# Mutations at the interface of a nanobody and a phosphotransferase IIA component

The target was the putative lichenan-specific phosphotransferase enzyme IIA component of *Aerococcus christensenii*.

Target sequence: MEEELLSTIMTIIMKSGQAKDACYRALQAAKKGEETATLLQEATDFMNEAHQAQTTLMSQEASGVEFKLSLLVVHAQDHLMTTLTYMDLVKELIALYEQGQIKRD

Starting nanobody: QVQLQESGGGVVGPGGSLRLACAFSGRTASKLDMAWFRQTPGEERDFVAAIGPKGRGTSYGDFVEGRFTITRDNAKNTVNLQMNFLKPEDTADYYCAALRISKGGKGTLYWGQGTQVTVSS

The predicted pose of the binder on its target:
Amino acid sequence: MEEELLSTIMTIIMKSGQAKDACYRALQAAKKGEETATLLQEATDFMNEAHQAQTTLMSQEASGVEFKLSLLVVHAQDHLMTTLTYMDLVKELIALYEQGQIKRD
Amino acid sequence: QVQLQESGGGVVGPGGSLRLACAFSGRTASKLDMAWFRQTPGEERDFVAAIGPKGRGTSYGDFVEGRFTITRDNAKNTVNLQMNFLKPEDTADYYCAALRISKGGKGTLYWGQGTQVTVSS
């Protein structure tokens, strides 16, 4: 029971981290004038996995499975939400590079 | 099926450094997400750091504050945790873990036996 909950929480954390990494790599590609779409799709796919795990966590709560709020659950939500914000900002930065509004390396 | 063995724990003074290693084995272990957790007696396990199967996509617990670095070497089948600027609060058993994620977002965690880190003032 606790093991299953922990693995779901860890999925959120790890997939959020992988999405952030892919999005960071997309930004580096934009700085070099390289293709970004594949890396952005990778980031989106990882975030979808993180969201699916969040849904599983909430379904476990709704089914009467006891879990207690912990700093780890809060930490997982922080990773998810901060990654979403990071991705939005990176997309705007990529748009600026593609429009020629920022000098490329 | 997946086997994990930690090493590198010990006793160190405040501000010191330790490097933990986790040897992993098993047919699919190189494809799993890897992590470090820690636990003090009477408390739940805390997340320390995680790394994806390609050695990228790292995540760290809030208390790490830039002091620890997780790395992965699939050629040597090891995951390492470099721990710098250690504080007494870092005293704990440190566990290596591997996460297998199946369809539907369900996962299975595999645990090592743990290695003790003691930071004494």

Numbering runs sequentially along each chain and follows no antibody scheme. The site was a largely helical face of the target, with hydrophobic Leu6, Met10 and Met14 lying near polar Lys15, Gln18 and Asp21. The nanobody met it with all three CDRs and several framework residues.

All structures were computed, and every binding outcome is a prediction drawn from them rather than a measurement. Each candidate was made from, and compared with, the best design so far, called the baseline.

## 1. Gly52 to Arg and Gly105 to Gln

Mutating Gly52 to Arg and Gly105 to Gln greatly reduced predicted engagement of the target. Gly52 in CDR2 had grazed target Gln18, and Gly105 in CDR3 had grazed target Thr11 and Gln52. The candidate could not be placed reliably; either long side chain may have lacked room.

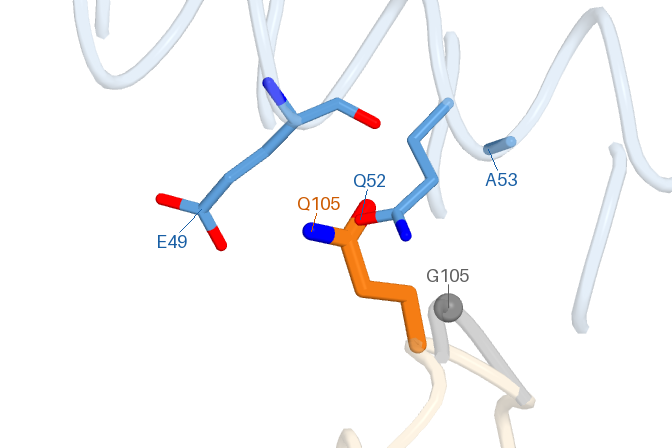
Gly105 to Gln, laid onto the earlier pose beside target Glu49, Gln52 and Ala53, with the old residue gray, the new orange and the target's blue. Throughout, dashed lines are the polar contacts of just the one model drawn; a bond that most other predictions lack is treated as absent in the text.

## 2. Asp33 to Trp

Much weaker binding was computed for Asp33 to Trp. This CDR1 aspartate had rested against target Met14 and hydrogen-bonded to Gln18. No dependable pose emerged, suggesting that a bulky indole could not replace a compact polar group there.

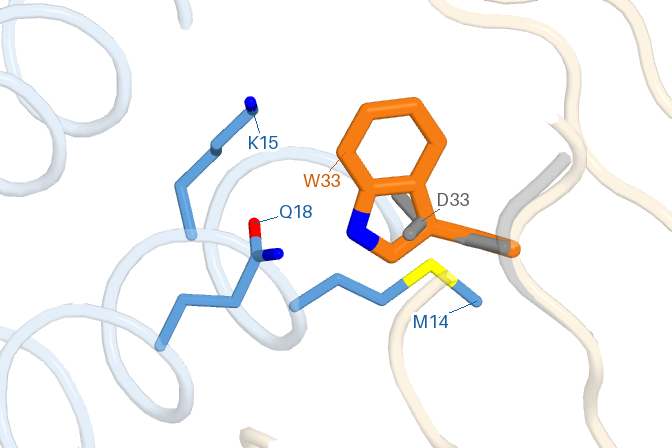
Asp33 to Trp with target Met14, Lys15 and Gln18.

## 3. Gly105 to Ser

After Gly105 to Ser, modelled binding moved neither up nor down appreciably. Where glycine had made only glancing contact, serine hydrogen-bonded to the backbone of target Glu49 and lay against Gln52 and Ala53. These additions brought no evident benefit, and Gly105 stayed.

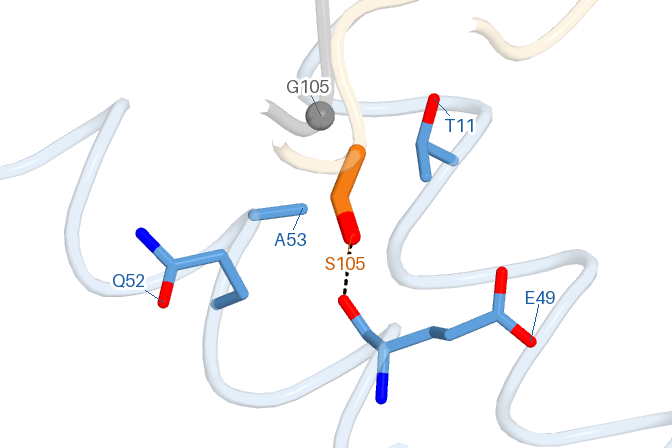
Gly105 to Ser with target Thr11, Glu49, Gln52 and Ala53.

## 4. Gly104 to Leu

With Gly104 to Leu, predicted binding held roughly steady. The CDR3 glycine had skimmed target Gln52 and Thr56, and leucine found no lasting partner, so its hydrophobic surface apparently went unused. The baseline was kept.

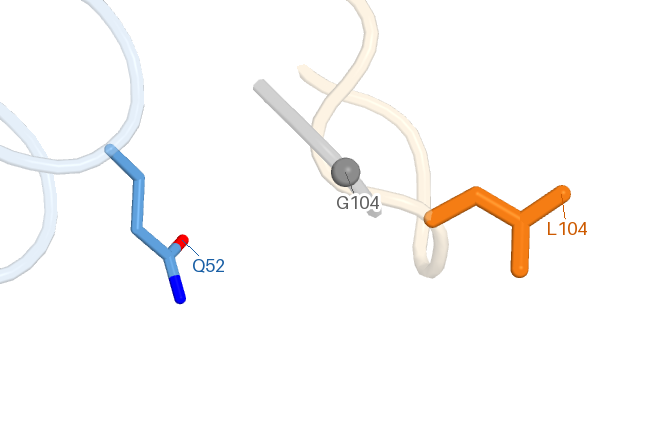
Gly104 to Leu with target Gln52.

## 5. Ala50 to Leu and Gly107 to Arg

Ala50 to Leu with Gly107 to Arg was predicted to be highly detrimental. Ala50 in CDR2 had sat against target Met14, while the backbone of Gly107 in CDR3 hydrogen-bonded to target Ser7. The candidate had no credible pose; enlarging either closely apposed residue could have caused crowding.

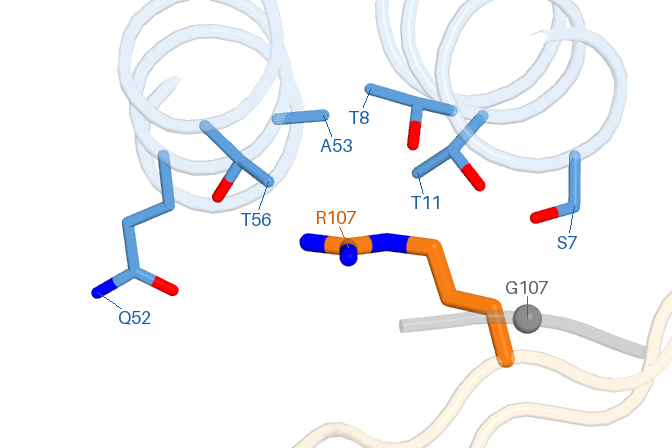
Gly107 to Arg with target Ser7, Thr8, Thr11, Gln52, Ala53 and Thr56.

## 6. Thr58 to Ile and Gly107 to Pro

The candidate combining Thr58 to Ile and Gly107 to Pro had computed binding on par with the baseline. Neither residue at CDR2 position 58 held a target contact. Proline, which lacks an amide hydrogen, exchanged the hydrogen bond to target Ser7 for packing against it. Binder Ala35 gained target Met10 while binder Phe37 lost Leu6, and these trades may have balanced. Neither mutation was retained.

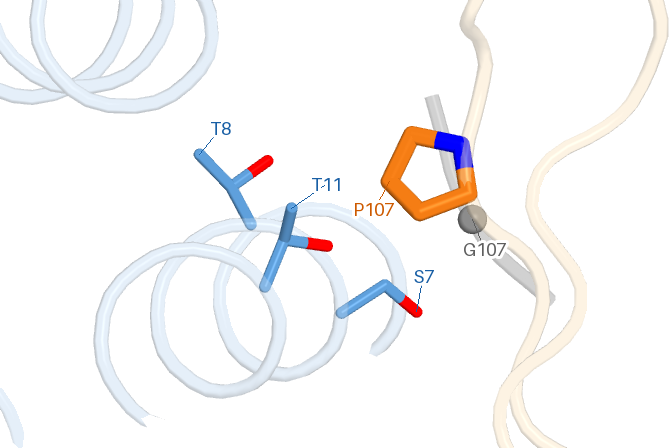
Gly107 to Pro with target Ser7, Thr8 and Thr11.

## 7. Gly57 to Leu

Gly57 to Leu left predicted engagement comparable to the baseline. The CDR2 glycine had only brushed target Gly17, Gln18 and Asp21, whereas leucine lay against Met14, Gly17 and Gln18. However, binder Asp33 and Tyr60 lost their hydrogen bonds to target Gln18 and His75, and binder Phe37 left Leu6. These losses perhaps cancelled the gain, and leucine was not kept.

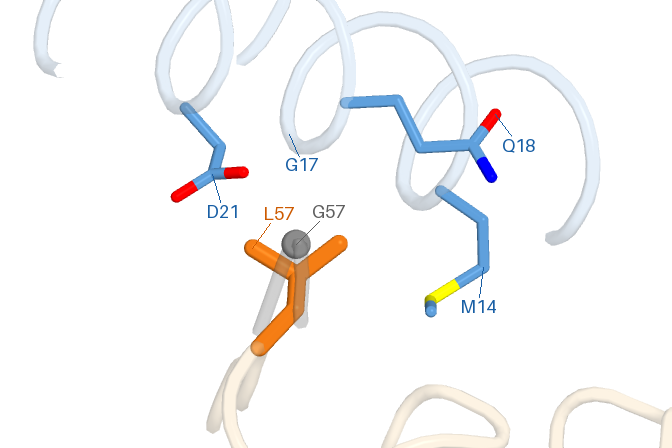
Gly57 to Leu with target Met14, Gly17, Gln18 and Asp21.

## 8. Ile51 to Ser

Weaker binding was computed for Ile51 to Ser. Both residues made only marginal contact with target Met14, but binder Phe47 left target Met10 and binder Arg56 lost its salt bridge to Asp21. The isoleucine probably supported CDR2 from within the nanobody.

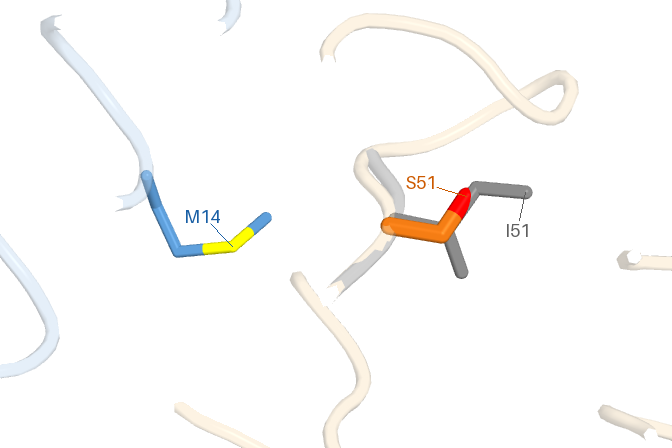
Ile51 to Ser with target Met14.

## 9. Ser59 to Trp and Leu99 to Ile

After Ser59 to Trp and Leu99 to Ile, modelled binding fell sharply. Ser59 in CDR2 had lightly met target Ile13, Gly17 and His79, and Leu99 in CDR3 had covered target Ser7, Met10 and Met14. Without a reliable pose, the bulk of tryptophan and the altered branching of isoleucine both remained possible causes.

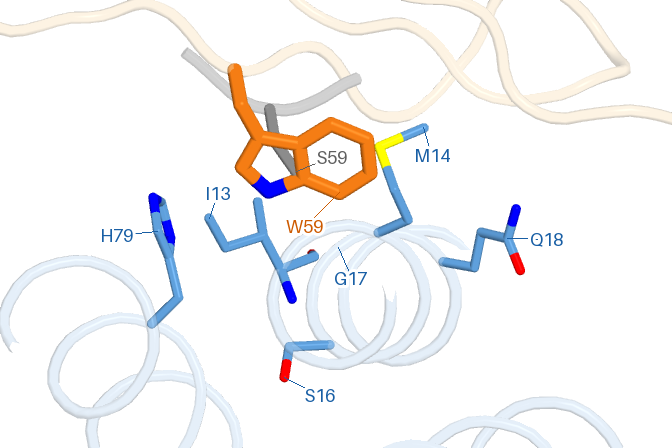
Ser59 to Trp with target Ile13, Met14, Ser16, Gly17, Gln18 and His79.

## 10. Arg56 to Glu and Gly105 to Asp

With Arg56 to Glu and Gly105 to Asp, predicted binding deteriorated severely. Arg56 in CDR2 had formed a salt bridge with target Asp21, despite lying against the like-charged Arg25. No trustworthy pose resulted. The new carboxylates may have been repelled by target Asp21 and Glu49, respectively, although their effects could not be separated.

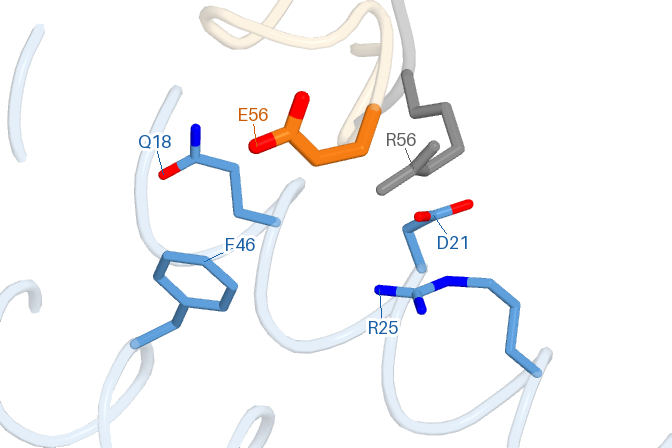
Arg56 to Glu with target Gln18, Asp21, Arg25 and Phe46.

## 11. Gly57 to Ala

Gly57 to Ala was predicted to be beneficial, and this candidate became the baseline. The methyl group settled against target Gly17, whose lack of a side chain leaves room on the helix. Binder Ser59 gained hydrogen bonds to target His75 and His79, although binder Asp62, Phe47 and Leu99 lost contacts with His75, Ile13 and Met14, respectively. Alanine seemed to fit this space better than leucine had.

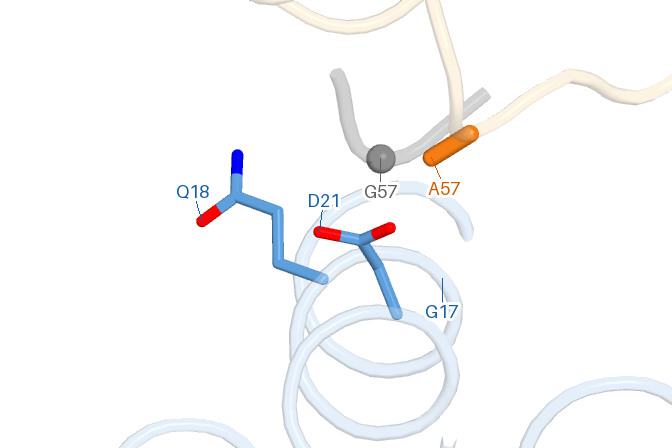
Gly57 to Ala with target Gly17, Gln18 and Asp21.

## 12. Gly105 to Ser

On the Ala57 baseline, Gly105 to Ser gave weaker computed binding. Serine now lay against target Gln52 without its earlier hydrogen bond. Binder Glu43 and Asp46 lost contact with target Lys68, and binder Ser59 no longer packed against His79. A previously neutral mutation thus appeared to depend on its background.

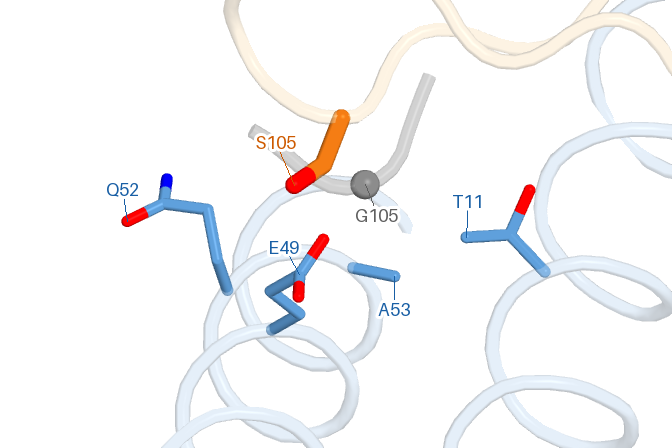
Gly105 to Ser with target Thr11, Glu49, Gln52 and Ala53.

## 13. Pro53 to Tyr and Ile101 to Val

Pro53 to Tyr with Ile101 to Val improved predicted engagement, and both entered the baseline. Proline in CDR2 had merely grazed target Gln18; tyrosine laid its ring against Gln18 and Phe46. The smaller valine in CDR3 preserved contact with target Thr11 and Lys15. Salt bridges appeared from binder Asp33 to target Lys15 and from binder Lys54 to target Glu42, while binder Leu99 exchanged Ser7 for Met14. Neither mutation was tested alone, so the credit belonged to the pair.

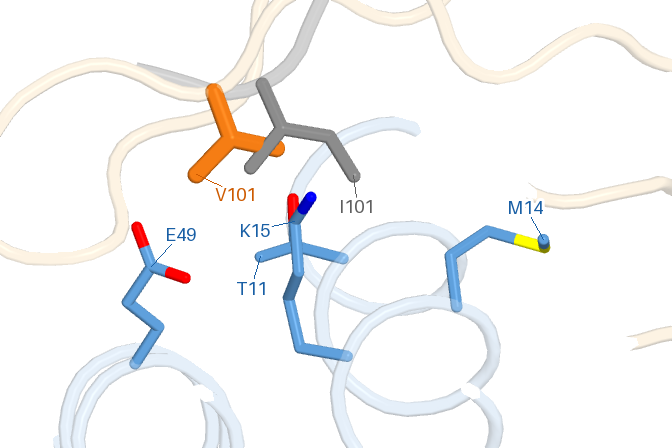
Ile101 to Val with target Thr11, Met14, Lys15 and Glu49.

## 14. Leu99 to Gln and Leu109 to Gln

Far weaker binding was computed for Leu99 to Gln with Leu109 to Gln. In CDR3, Gln99 kept target Met10 and hydrogen-bonded to Thr11 but lost Met14, while Gln109 kept Ser7 but lost Leu6. Despite some new framework contacts, binder Phe47 left target Met10 and Leu72, and the salt bridge to target Lys15 disappeared. Polar amides were probably poor cover for this hydrophobic patch.

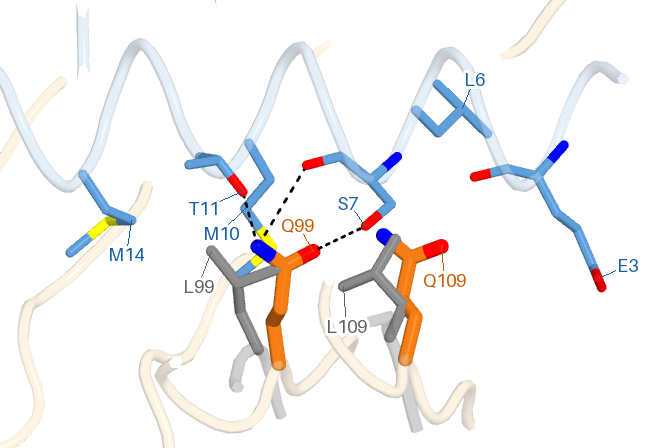
Leu99 to Gln and Leu109 to Gln with target Glu3, Leu6, Ser7, Met10, Thr11 and Met14.

## 15. Arg56 to Met

After Arg56 to Met, modelled binding stayed about level. A backbone hydrogen bond to target Asp21 replaced the salt bridge, and binder Lys54 gained packing against target Glu42. Relief of the repulsion from target Arg25 may have offset the lost attraction. The baseline kept arginine.

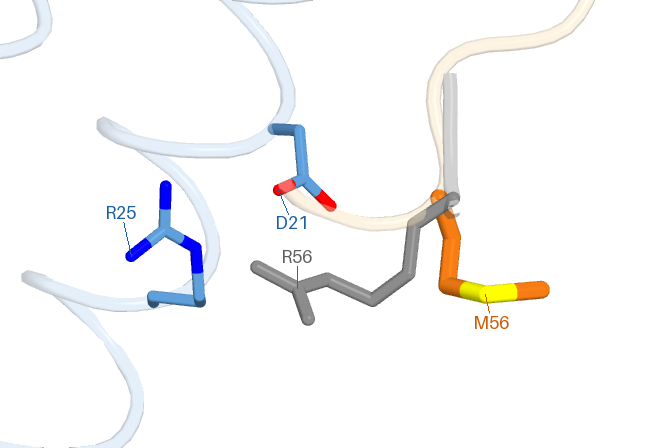
Arg56 to Met with target Asp21 and Arg25.

## 16. Arg56 to Thr and Gly105 to Ile

With Arg56 to Thr and Gly105 to Ile, predicted binding deteriorated greatly. Threonine hydrogen-bonded to target Asp21 in place of the salt bridge. Isoleucine lost the backbone hydrogen bond that Gly105 had by then formed with target Gln52, and only skimmed Glu49 and Gln52. Binder Asp33, Phe37 and Phe47 also lost contacts with target Lys15, Leu6 and Leu72, respectively. Since methionine had been tolerated at position 56, lost charge alone seemed an unlikely explanation.

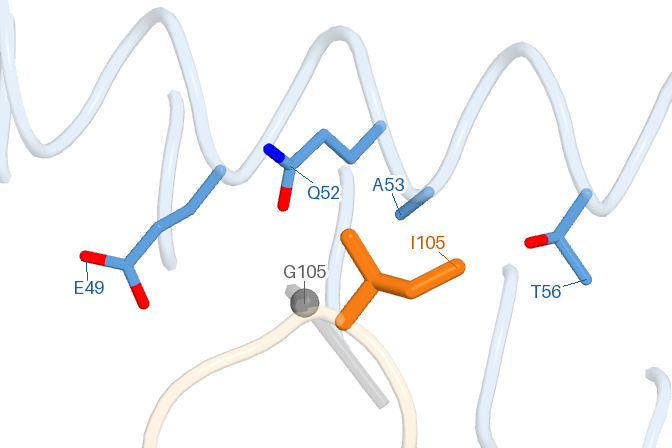
Gly105 to Ile with target Glu49, Gln52, Ala53 and Thr56.

## The final design and the preferences of the target

The best design was candidate 13, carrying Pro53 to Tyr, Gly57 to Ala and Ile101 to Val. Its interface was modelled with confidence, and its predicted binding far exceeded that of the starting nanobody.

Final nanobody: QVQLQESGGGVVGPGGSLRLACAFSGRTASKLDMAWFRQTPGEERDFVAAIGYKGRATSYGDFVEGRFTITRDNAKNTVNLQMNFLKPEDTADYYCAALRVSKGGKGTLYWGQGTQVTVSS

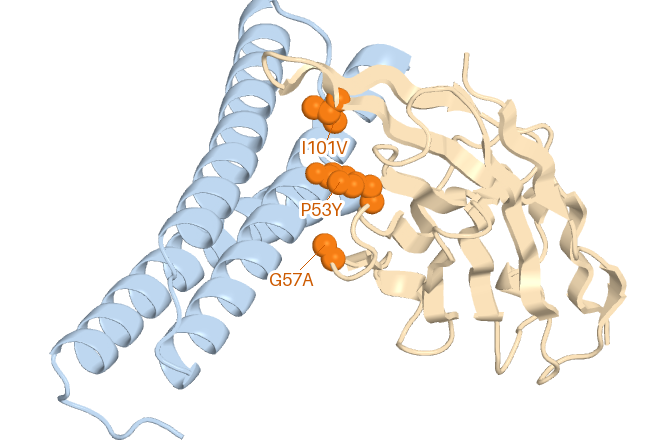
The final complex, with the target pale blue, the binder pale orange and the side chains that differ from the start as orange spheres.

The predictions favored hydrophobic cover for target Leu6, Met10 and Met14, supplied by binder Phe37, Phe47, Ala50, Leu99, Leu109 and Trp111. Around this core they favored compact polar residues, with binder Asp33 facing target Lys15 and Gln18, and binder Ser59 facing His75 and His79. Alanine at binder position 57 suited target Gly17. Tyr53 against target Phe46 was favored together with Val101, in a design where binder Lys54 paired with target Glu42.

Within the binder, the predictions also favored keeping Ile51 and Gly105, while position 56 accepted arginine or methionine. They argued against tryptophan at 33 and polar residues at both 99 and 109. Less certainly, because these mutations came in pairs, they disfavored larger side chains at 50, 52 and 59, arginine at 107, and acidic groups facing target Asp21 and Glu49.